User: The target is FAD synthase from Rhodobacterales.

Target sequence: MFDLIPTTRCHAAMPCLGASVVTIGAFDGVHAGHQQLITGNVRRAQELGVSSVVCTFDPPPKVFFGRAAQLCPLDEKLARLTALGPDHLVVLPFDEALRELSPAAFMDRLALLRPLEIRVGGDFRFGCKQAGDVTLLAQRFDVDLQTPVRCAAGEVVSSTRIRGLRAAGDLAAAETLLRPMSAPREVRV

Starting binder: MKKKAKRALKKALNALQAIIEFLEIYEKYGSLSESDKEFVKIVFEYFIYYFEKYIKLKKEEEKQ

Co-folded model of the target and the binder:
Amino acid sequence: MFDLIPTTRCHAAMPCLGASVVTIGAFDGVHAGHQQLITGNVRRAQELGVSSVVCTFDPPPKVFFGRAAQLCPLDEKLARLTALGPDHLVVLPFDEALRELSPAAFMDRLALLRPLEIRVGGDFRFGCKQAGDVTLLAQRFDVDLQTPVRCAAGEVVSSTRIRGLRAAGDLAAAETLLRPMSAPREVRV
Amino acid sequence: MKKKAKRALKKALNALQAIIEFLEIYEKYGSLSESDKEFVKIVFEYFIYYFEKYIKLKKEEEKQ
Repeated sequence: MFDLIPTTRCHAAMPCLGASVVTIGAFDGVHAGHQQLITGNVRRAQELGVSSVVCTFDPPPKVFFGRAAQLCPLDEKLARLTALGPDHLVVLPFDEALRELSPAAFMDRLALLRPLEIRVGGDFRFGCKQAGDVTLLAQRFDVDLQTPVRCAAGEVVSSTRIRGLRAAGDLAAAETLLRPMSAPREVRV
Repeated sequence: MKKKAKRALKKALNALQAIIEFLEIYEKYGSLSESDKEFVKIVFEYFIYYFEKYIKLKKEEEKQ
């Protein structure tokens, strides 16, 4: 009856697409800043009539290197990402094979998505020894950098801040930053 | 016209997929975090909104 698939999930491989708007990130916790980036990506893809793609990593790179505790399990992260409505959700294993790619090889994989725009945080790094950065990415793709998202108190929302709140025992504050940004009635017209 | 109804249906089905995934998380872990419970509530409201939108658009197509 219905032949539509709401969010296509891809593991390890990039789908070959005709055109897309792409966002890339660890998205650990899918906090308010992540949600704004991803919903903007979905809306932009709809405006252009192309696919929206969210690329993420498992485990998050900081967790792989032992520099941070993971904010939520992978299945919870993916459920939150699915709720935000991208057409494609690509999960890249963050392992030695991915780390050994040259920046050029990683960008060749991204090119399979035929991105019209790529949206990332300014601190995004990729490729072996983290030699790839947003400047290099911008040489090959149209890159749009995320504007920082602030909570009601005016502070930047980040995974590092949420981890700090948890470590200090302020679990309610951490949960507040992990809640969805908008109420359902704000999308009603 | 068909494209608008198809997009509304896709969004409703995407919301339903997310609800199912949160139920599977609850079954696996025995609980949902407070923030996940809020996600479920919002996704359920999106499902209702886009389902109703789809129905309206289909009725408009039938009048054409």

The structures and binding effects discussed here, however plausible, are computed predictions and not measurements. What does Phe39Trp in the binder's second helix do?

Model: Phe39Trp comes out far ahead in the prediction and becomes the reference. Phe39 lies against the target's Gln35, Arg80 and Pro180. Tryptophan keeps those partners, reaches Val30, Ala83 and Leu84, and hydrogen bonds to the backbone of target Leu178. Its larger ring probably fills this mostly nonpolar site better, and it has an NH donor that phenylalanine lacks.

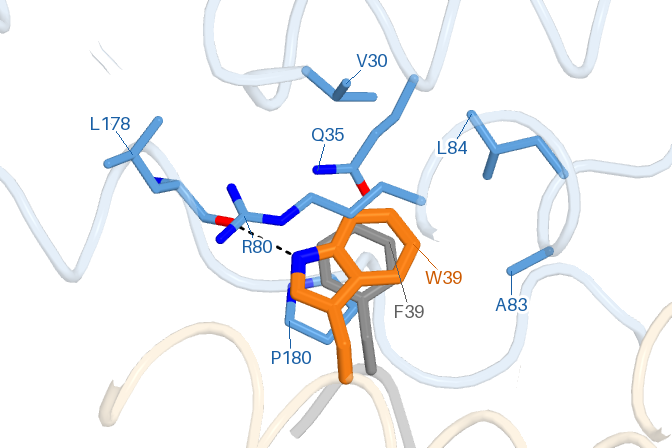
Phe39Trp, with the old side chain gray, the new one orange, and target residues including Val30, Leu84 and Leu178 blue. Throughout, dashed lines are the polar contacts of just the one model drawn; the description keeps to bonds found in a majority of the models.

User: What about Tyr49Trp, further along that helix?

Model: Predicted affinity is lower with Tyr49Trp, so the tyrosine stays. Tyr49 has no stable contact in the reference, whereas tryptophan rests against target Glu186. That added contact does not explain the decline.

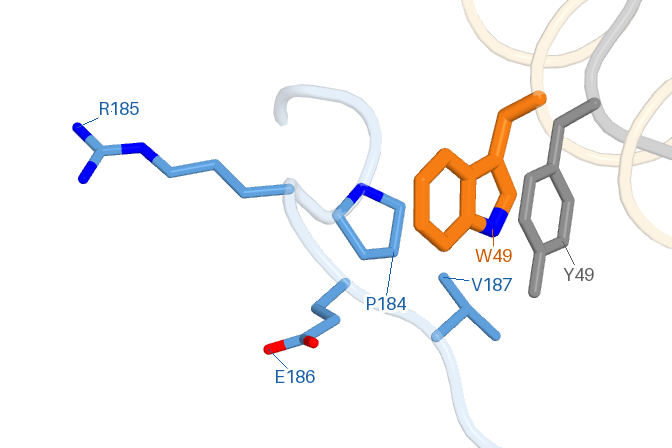
Tyr49Trp with target Pro184, Arg185, Glu186 and Val187.

User: And Leu13Asn, in the first helix?

Model: This mutant is predicted to bind far worse and is set aside. Leu13 sits against the target's Phe2 and Pro6, while asparagine only grazes Phe2, Ile5 and Thr7. The salt bridge from binder Glu21 to target Arg9 also disappears. A small polar amide is probably a poor cover for this nonpolar stretch.

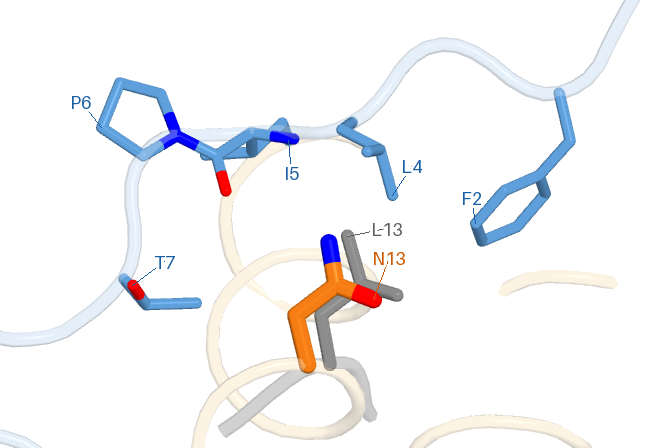
Leu13Asn with target Phe2, Ile5, Pro6 and Thr7.

User: How does Tyr29Arg fare?

Model: Tyr29Arg ranks higher and is carried forward. Tyr29, late in the first helix, hydrogen bonds to target Asp75. Arginine forms salt bridges with the target's Asp75 and Glu76 and touches Pro73. A positive charge seems to suit this acidic patch, even though binder Lys28 loses its own bridge to Asp75.

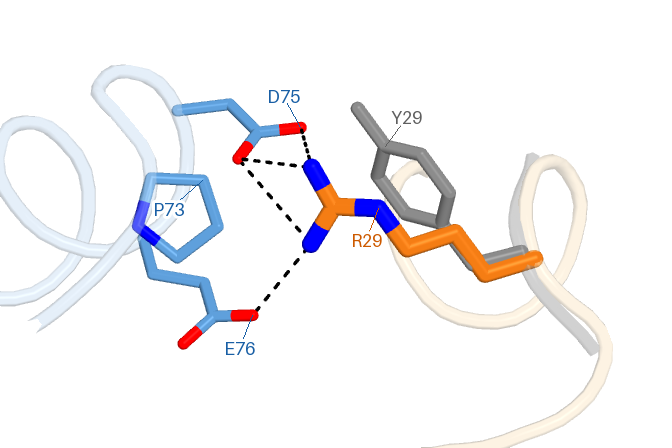
Tyr29Arg with target Pro73, Asp75 and Glu76.

User: What happens with Glu38His in the second helix?

Model: The mutant is expected to be a much weaker binder, so the reference stands. Glu38 leans on target Pro180, and histidine contacts target Arg179 instead. Removing a negative charge near that arginine may be costly, but no salt bridge is lost, and the contacts alone do not account for so large a drop.

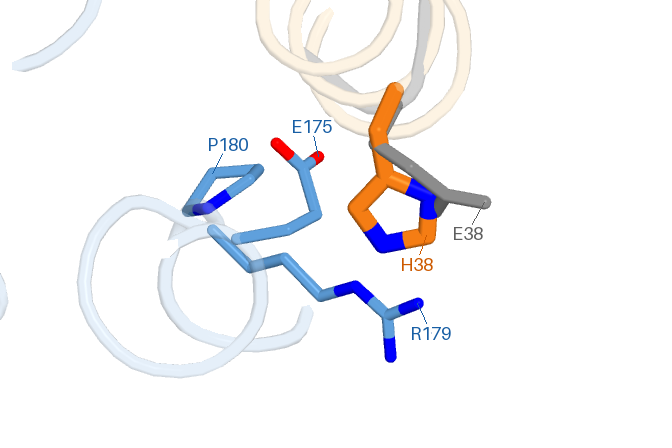
Glu38His with target Glu175, Arg179 and Pro180.

User: What if Asn14Arg, Glu21Met and Ile42Phe come together?

Model: The combination is predicted to bind better, and all three enter the reference. In the first helix, Asn14 touches the target's Pro6 and Gly85 and hydrogen bonds to Thr7. The longer arginine hydrogen bonds to target Thr8 and the backbones of Pro6, Gly85 and Pro86, and forms a salt bridge with Asp87.

Binder Met21 gives up glutamate's bridge to target Arg9 and hydrogen bond to Thr82, lying instead across Leu78, Ala79 and Thr82. In the second helix, Phe42 keeps isoleucine's contact with target Pro180 and adds Ser182. Both the polar network and the broader packing could help, but no mutation can be credited individually.

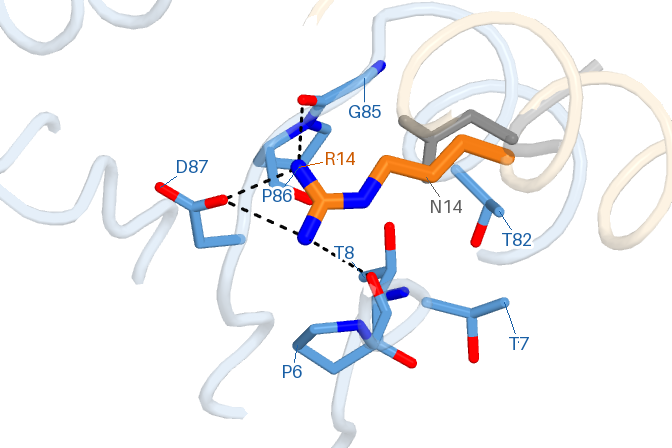
Asn14Arg with target Pro6, Thr8, Gly85, Pro86 and Asp87.

User: How about Lys6Arg, Asp36Ala and Tyr46Arg?

Model: Predicted affinity is about the same, and none is kept. In the first helix, Arg6 loses lysine's contact with target Ile5. In the second, Ala36 gives up a salt bridge to target Arg80 but removes a negative charge near target Glu76. Binder Arg46 settles against target Pro184, which tyrosine only brushes. These effects may cancel, or each may be small.

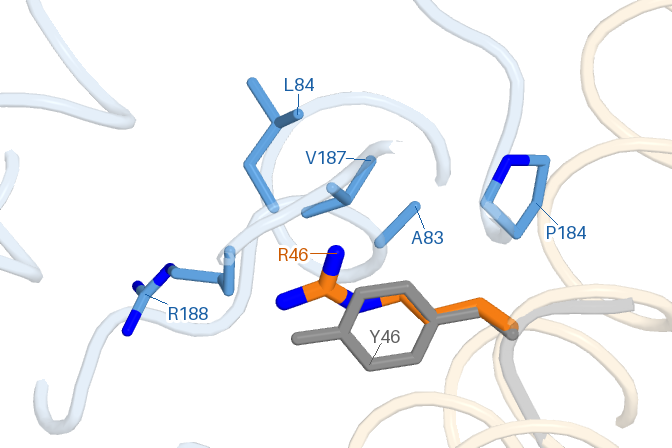
Tyr46Arg with target Ala83, Leu84, Pro184, Val187 and Arg188.

User: And Tyr46Arg with Arg7Val and Lys63Ser?

Model: This mutant ranks about level with the reference, which stays. Here binder Arg46 hydrogen bonds to the backbone of target Ala83. Val7, in the first helix, nearly loses arginine's contact with target Gln46, and binder position 63 has no lasting contact either way. The new hydrogen bond brings no evident net gain in this combination.

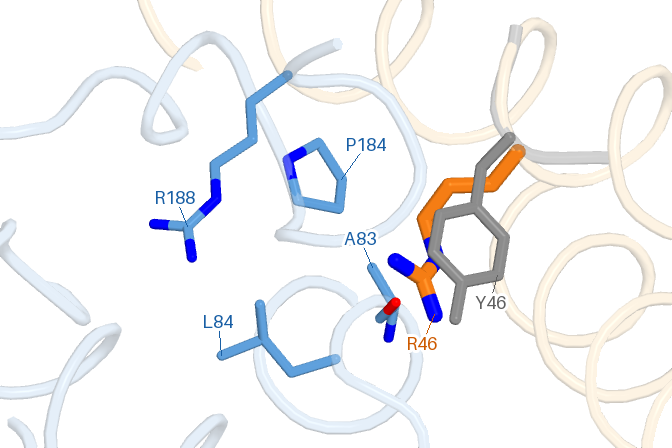
Tyr46Arg with target Ala83, Leu84, Pro184 and Arg188.

User: What do Leu13Gln, Ser35Arg and Tyr46Phe do together?

Model: They come out far behind in the prediction and are dropped. Binder Gln13 loses leucine's contact with target Phe2. Ser35, early in the second helix, hydrogen bonds to the target's Arg80 and Glu175. Arginine there forms a salt bridge with Glu175 but brings positive charge close to target Arg80 and Arg166. Binder Phe46 meets target Pro184 more fully than tyrosine does. Charge repulsion and another polar residue at position 13 are both plausible causes, though their shares cannot be separated.

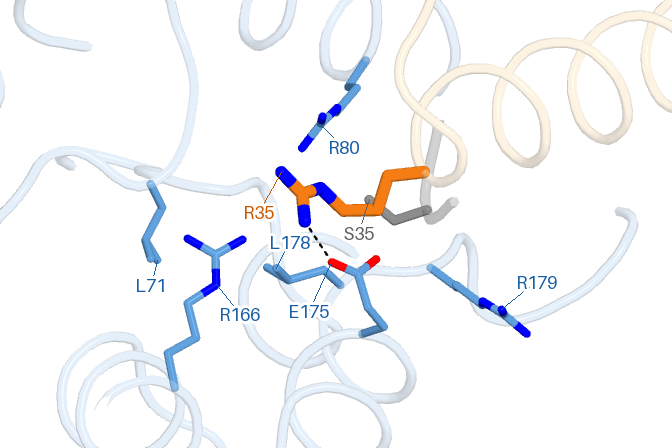
Ser35Arg with target Arg80, Arg166, Glu175 and Leu178.

User: What is the effect of Leu57Tyr?

Model: Leu57Tyr leaves predicted affinity essentially unchanged and is not adopted. Neither side chain, late in the second helix, steadily touches the target, which probably explains the indifference.

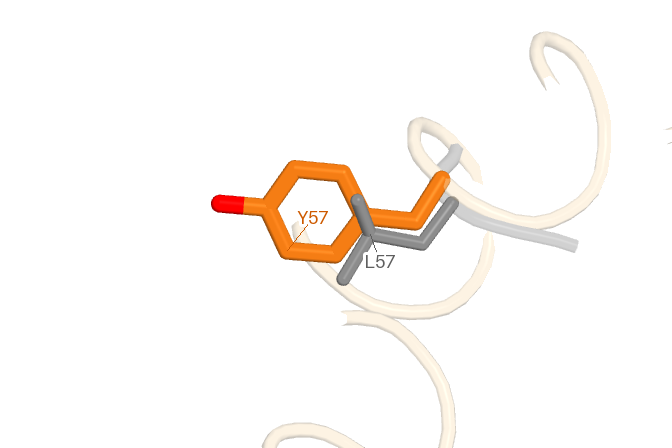
Leu57Tyr, with no target residue near enough to be drawn.

User: How does Arg7Val do alone?

Model: It comes out about even in the prediction, and Arg7 stays. Arginine rests on target Gln46, which the shorter valine hardly reaches, so that contact appears to contribute little.

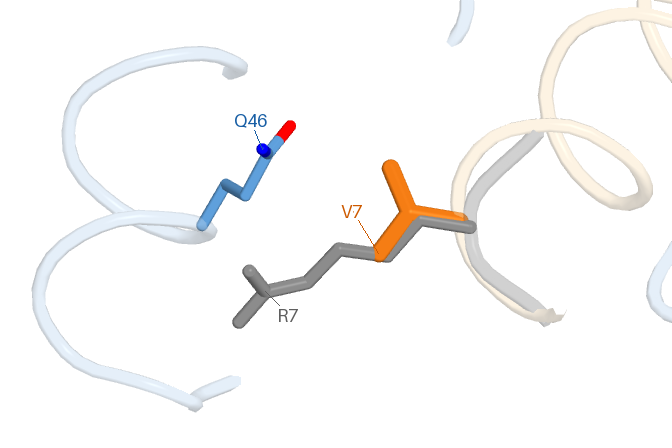
Arg7Val with target Gln46.

User: And Asp36Ala alone?

Model: Asp36Ala is expected to bind about as well as the reference and is not kept. Aspartate forms a salt bridge with target Arg80 while sitting close to the like charge of target Glu76. Alanine scarcely touches either, so losing an attraction may be offset by relieving a repulsion. Binder Arg29 also loses its bridge to Glu76, without an evident net cost.

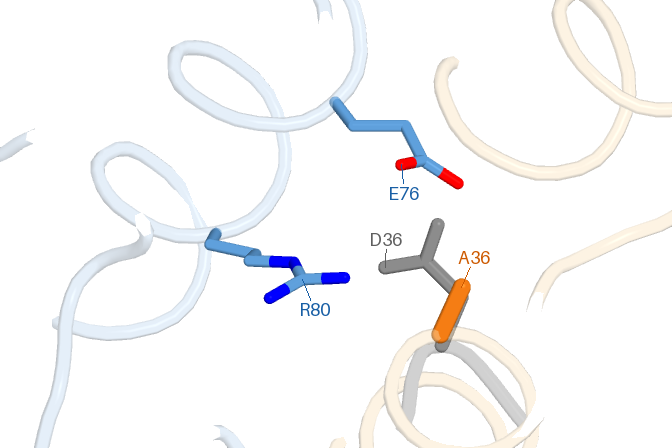
Asp36Ala with target Glu76 and Arg80.

User: What does Trp39Val do?

Model: Trp39Val is predicted to bind worse, so tryptophan remains. Valine holds on to target Pro180 but loses Val30, Gln35, Arg80, Ala83, Leu84 and Arg179, along with the hydrogen bond to the Leu178 backbone. Taken with the phenylalanine comparison, this suggests that the site rewards a large ring able to donate a hydrogen bond.

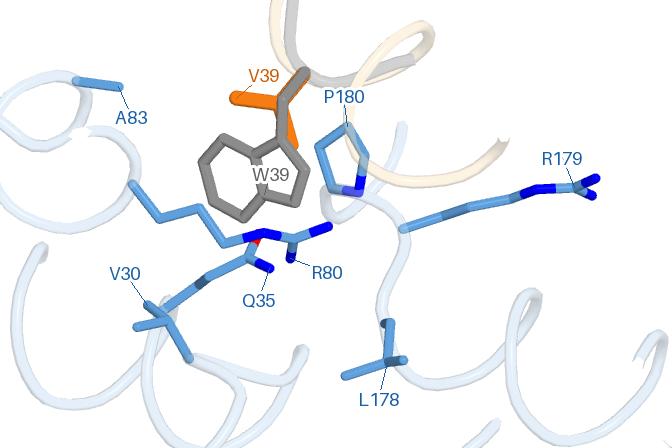
Trp39Val with target Val30, Gln35, Arg80, Leu178 and Pro180.

User: What about Lys6Arg by itself?

Model: Its rank is about the same, and the reference keeps Lys6. Lysine touches target Ile5, while arginine preserves the charge but finds no steady partner. That contact seems dispensable.

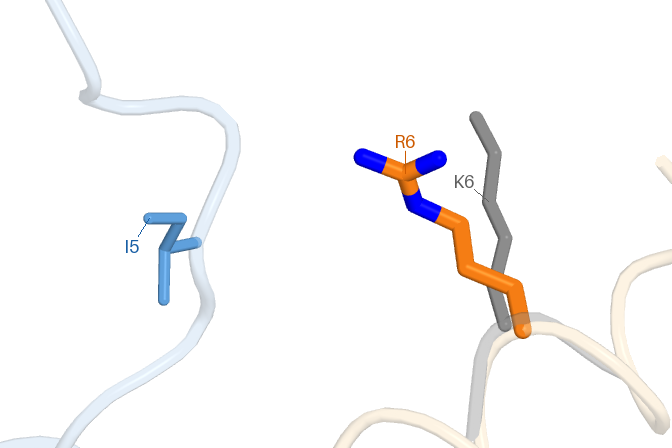
Lys6Arg with target Ile5.

User: How does Tyr46Trp compare?

Model: Predicted affinity holds about steady with Tyr46Trp, so it is not carried forward. Tryptophan lies against target Pro184, where tyrosine makes only glancing contact. More bulk against this target loop apparently adds little.

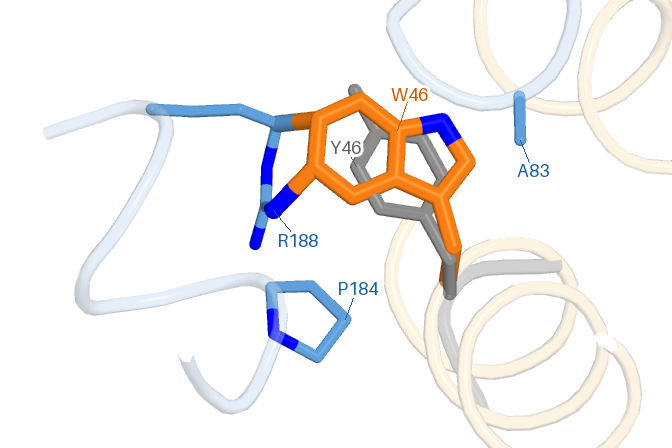
Tyr46Trp with target Ala83, Pro184 and Arg188.

User: And Leu13Phe, Ile25Ala and Phe42Leu together?

Model: The mutant roughly ties with the reference in the prediction and does not replace it. Binder Phe13 contacts target Leu4 in place of Phe2. Ala25, in the first helix, largely withdraws from the target's Asp75 and Glu76, and binder Leu42 keeps target Pro180 but loses Ser182. Position 13 stays hydrophobic, which may be why this mutant avoids the drop seen in those carrying asparagine or glutamine, although gains and losses could be masking each other.

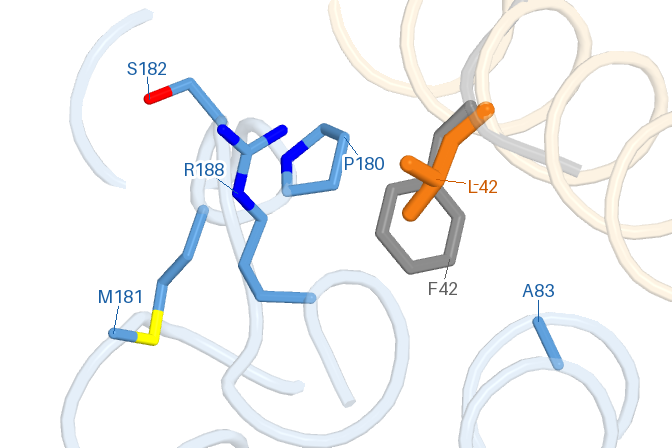
Phe42Leu with target Ala83, Pro180, Met181 and Ser182.

User: Which design is best overall, and what does this target want from a binder?

Model: The best design carries Asn14Arg, Glu21Met, Tyr29Arg, Phe39Trp and Ile42Phe, and is predicted to bind far better than the starting binder.

Final binder: MKKKAKRALKKALRALQAIIMFLEIYEKRGSLSESDKEWVKFVFEYFIYYFEKYIKLKKEEEKQ

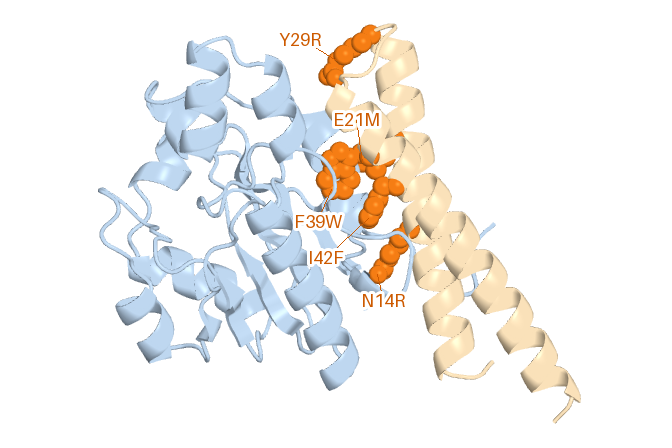
The final complex, with the target pale blue, the binder pale orange and the side chains that differ from the start as orange spheres.

The predictions most clearly favor tryptophan at binder position 39, where it spans the target's Val30, Ala83, Leu84 and Pro180 and hydrogen bonds to the Leu178 backbone. They also favor a hydrophobic residue such as leucine at binder position 13, against the target's N-terminal stretch, and arginine at binder position 29, facing target Asp75 and Glu76.

Binder Arg14, Met21 and Phe42 are supported as a group. They supply a long, charged hydrogen bond donor near target Asp87, a flexible nonpolar chain over target Leu78 and Ala79, and a hydrophobic surface against target Pro180.

On the binder, the predictions argue against polar amides at position 13, histidine in place of Glu38, smaller side chains at 39 and tryptophan at 49. A small polar serine at 35 looks safer than a positive charge beside target Arg80 and Arg166, though that evidence comes from a combined mutant. The substitutions tried at binder positions 6, 7, 36, 46 and 57 make little predicted difference, so these appear to be the more tolerant places to vary the design.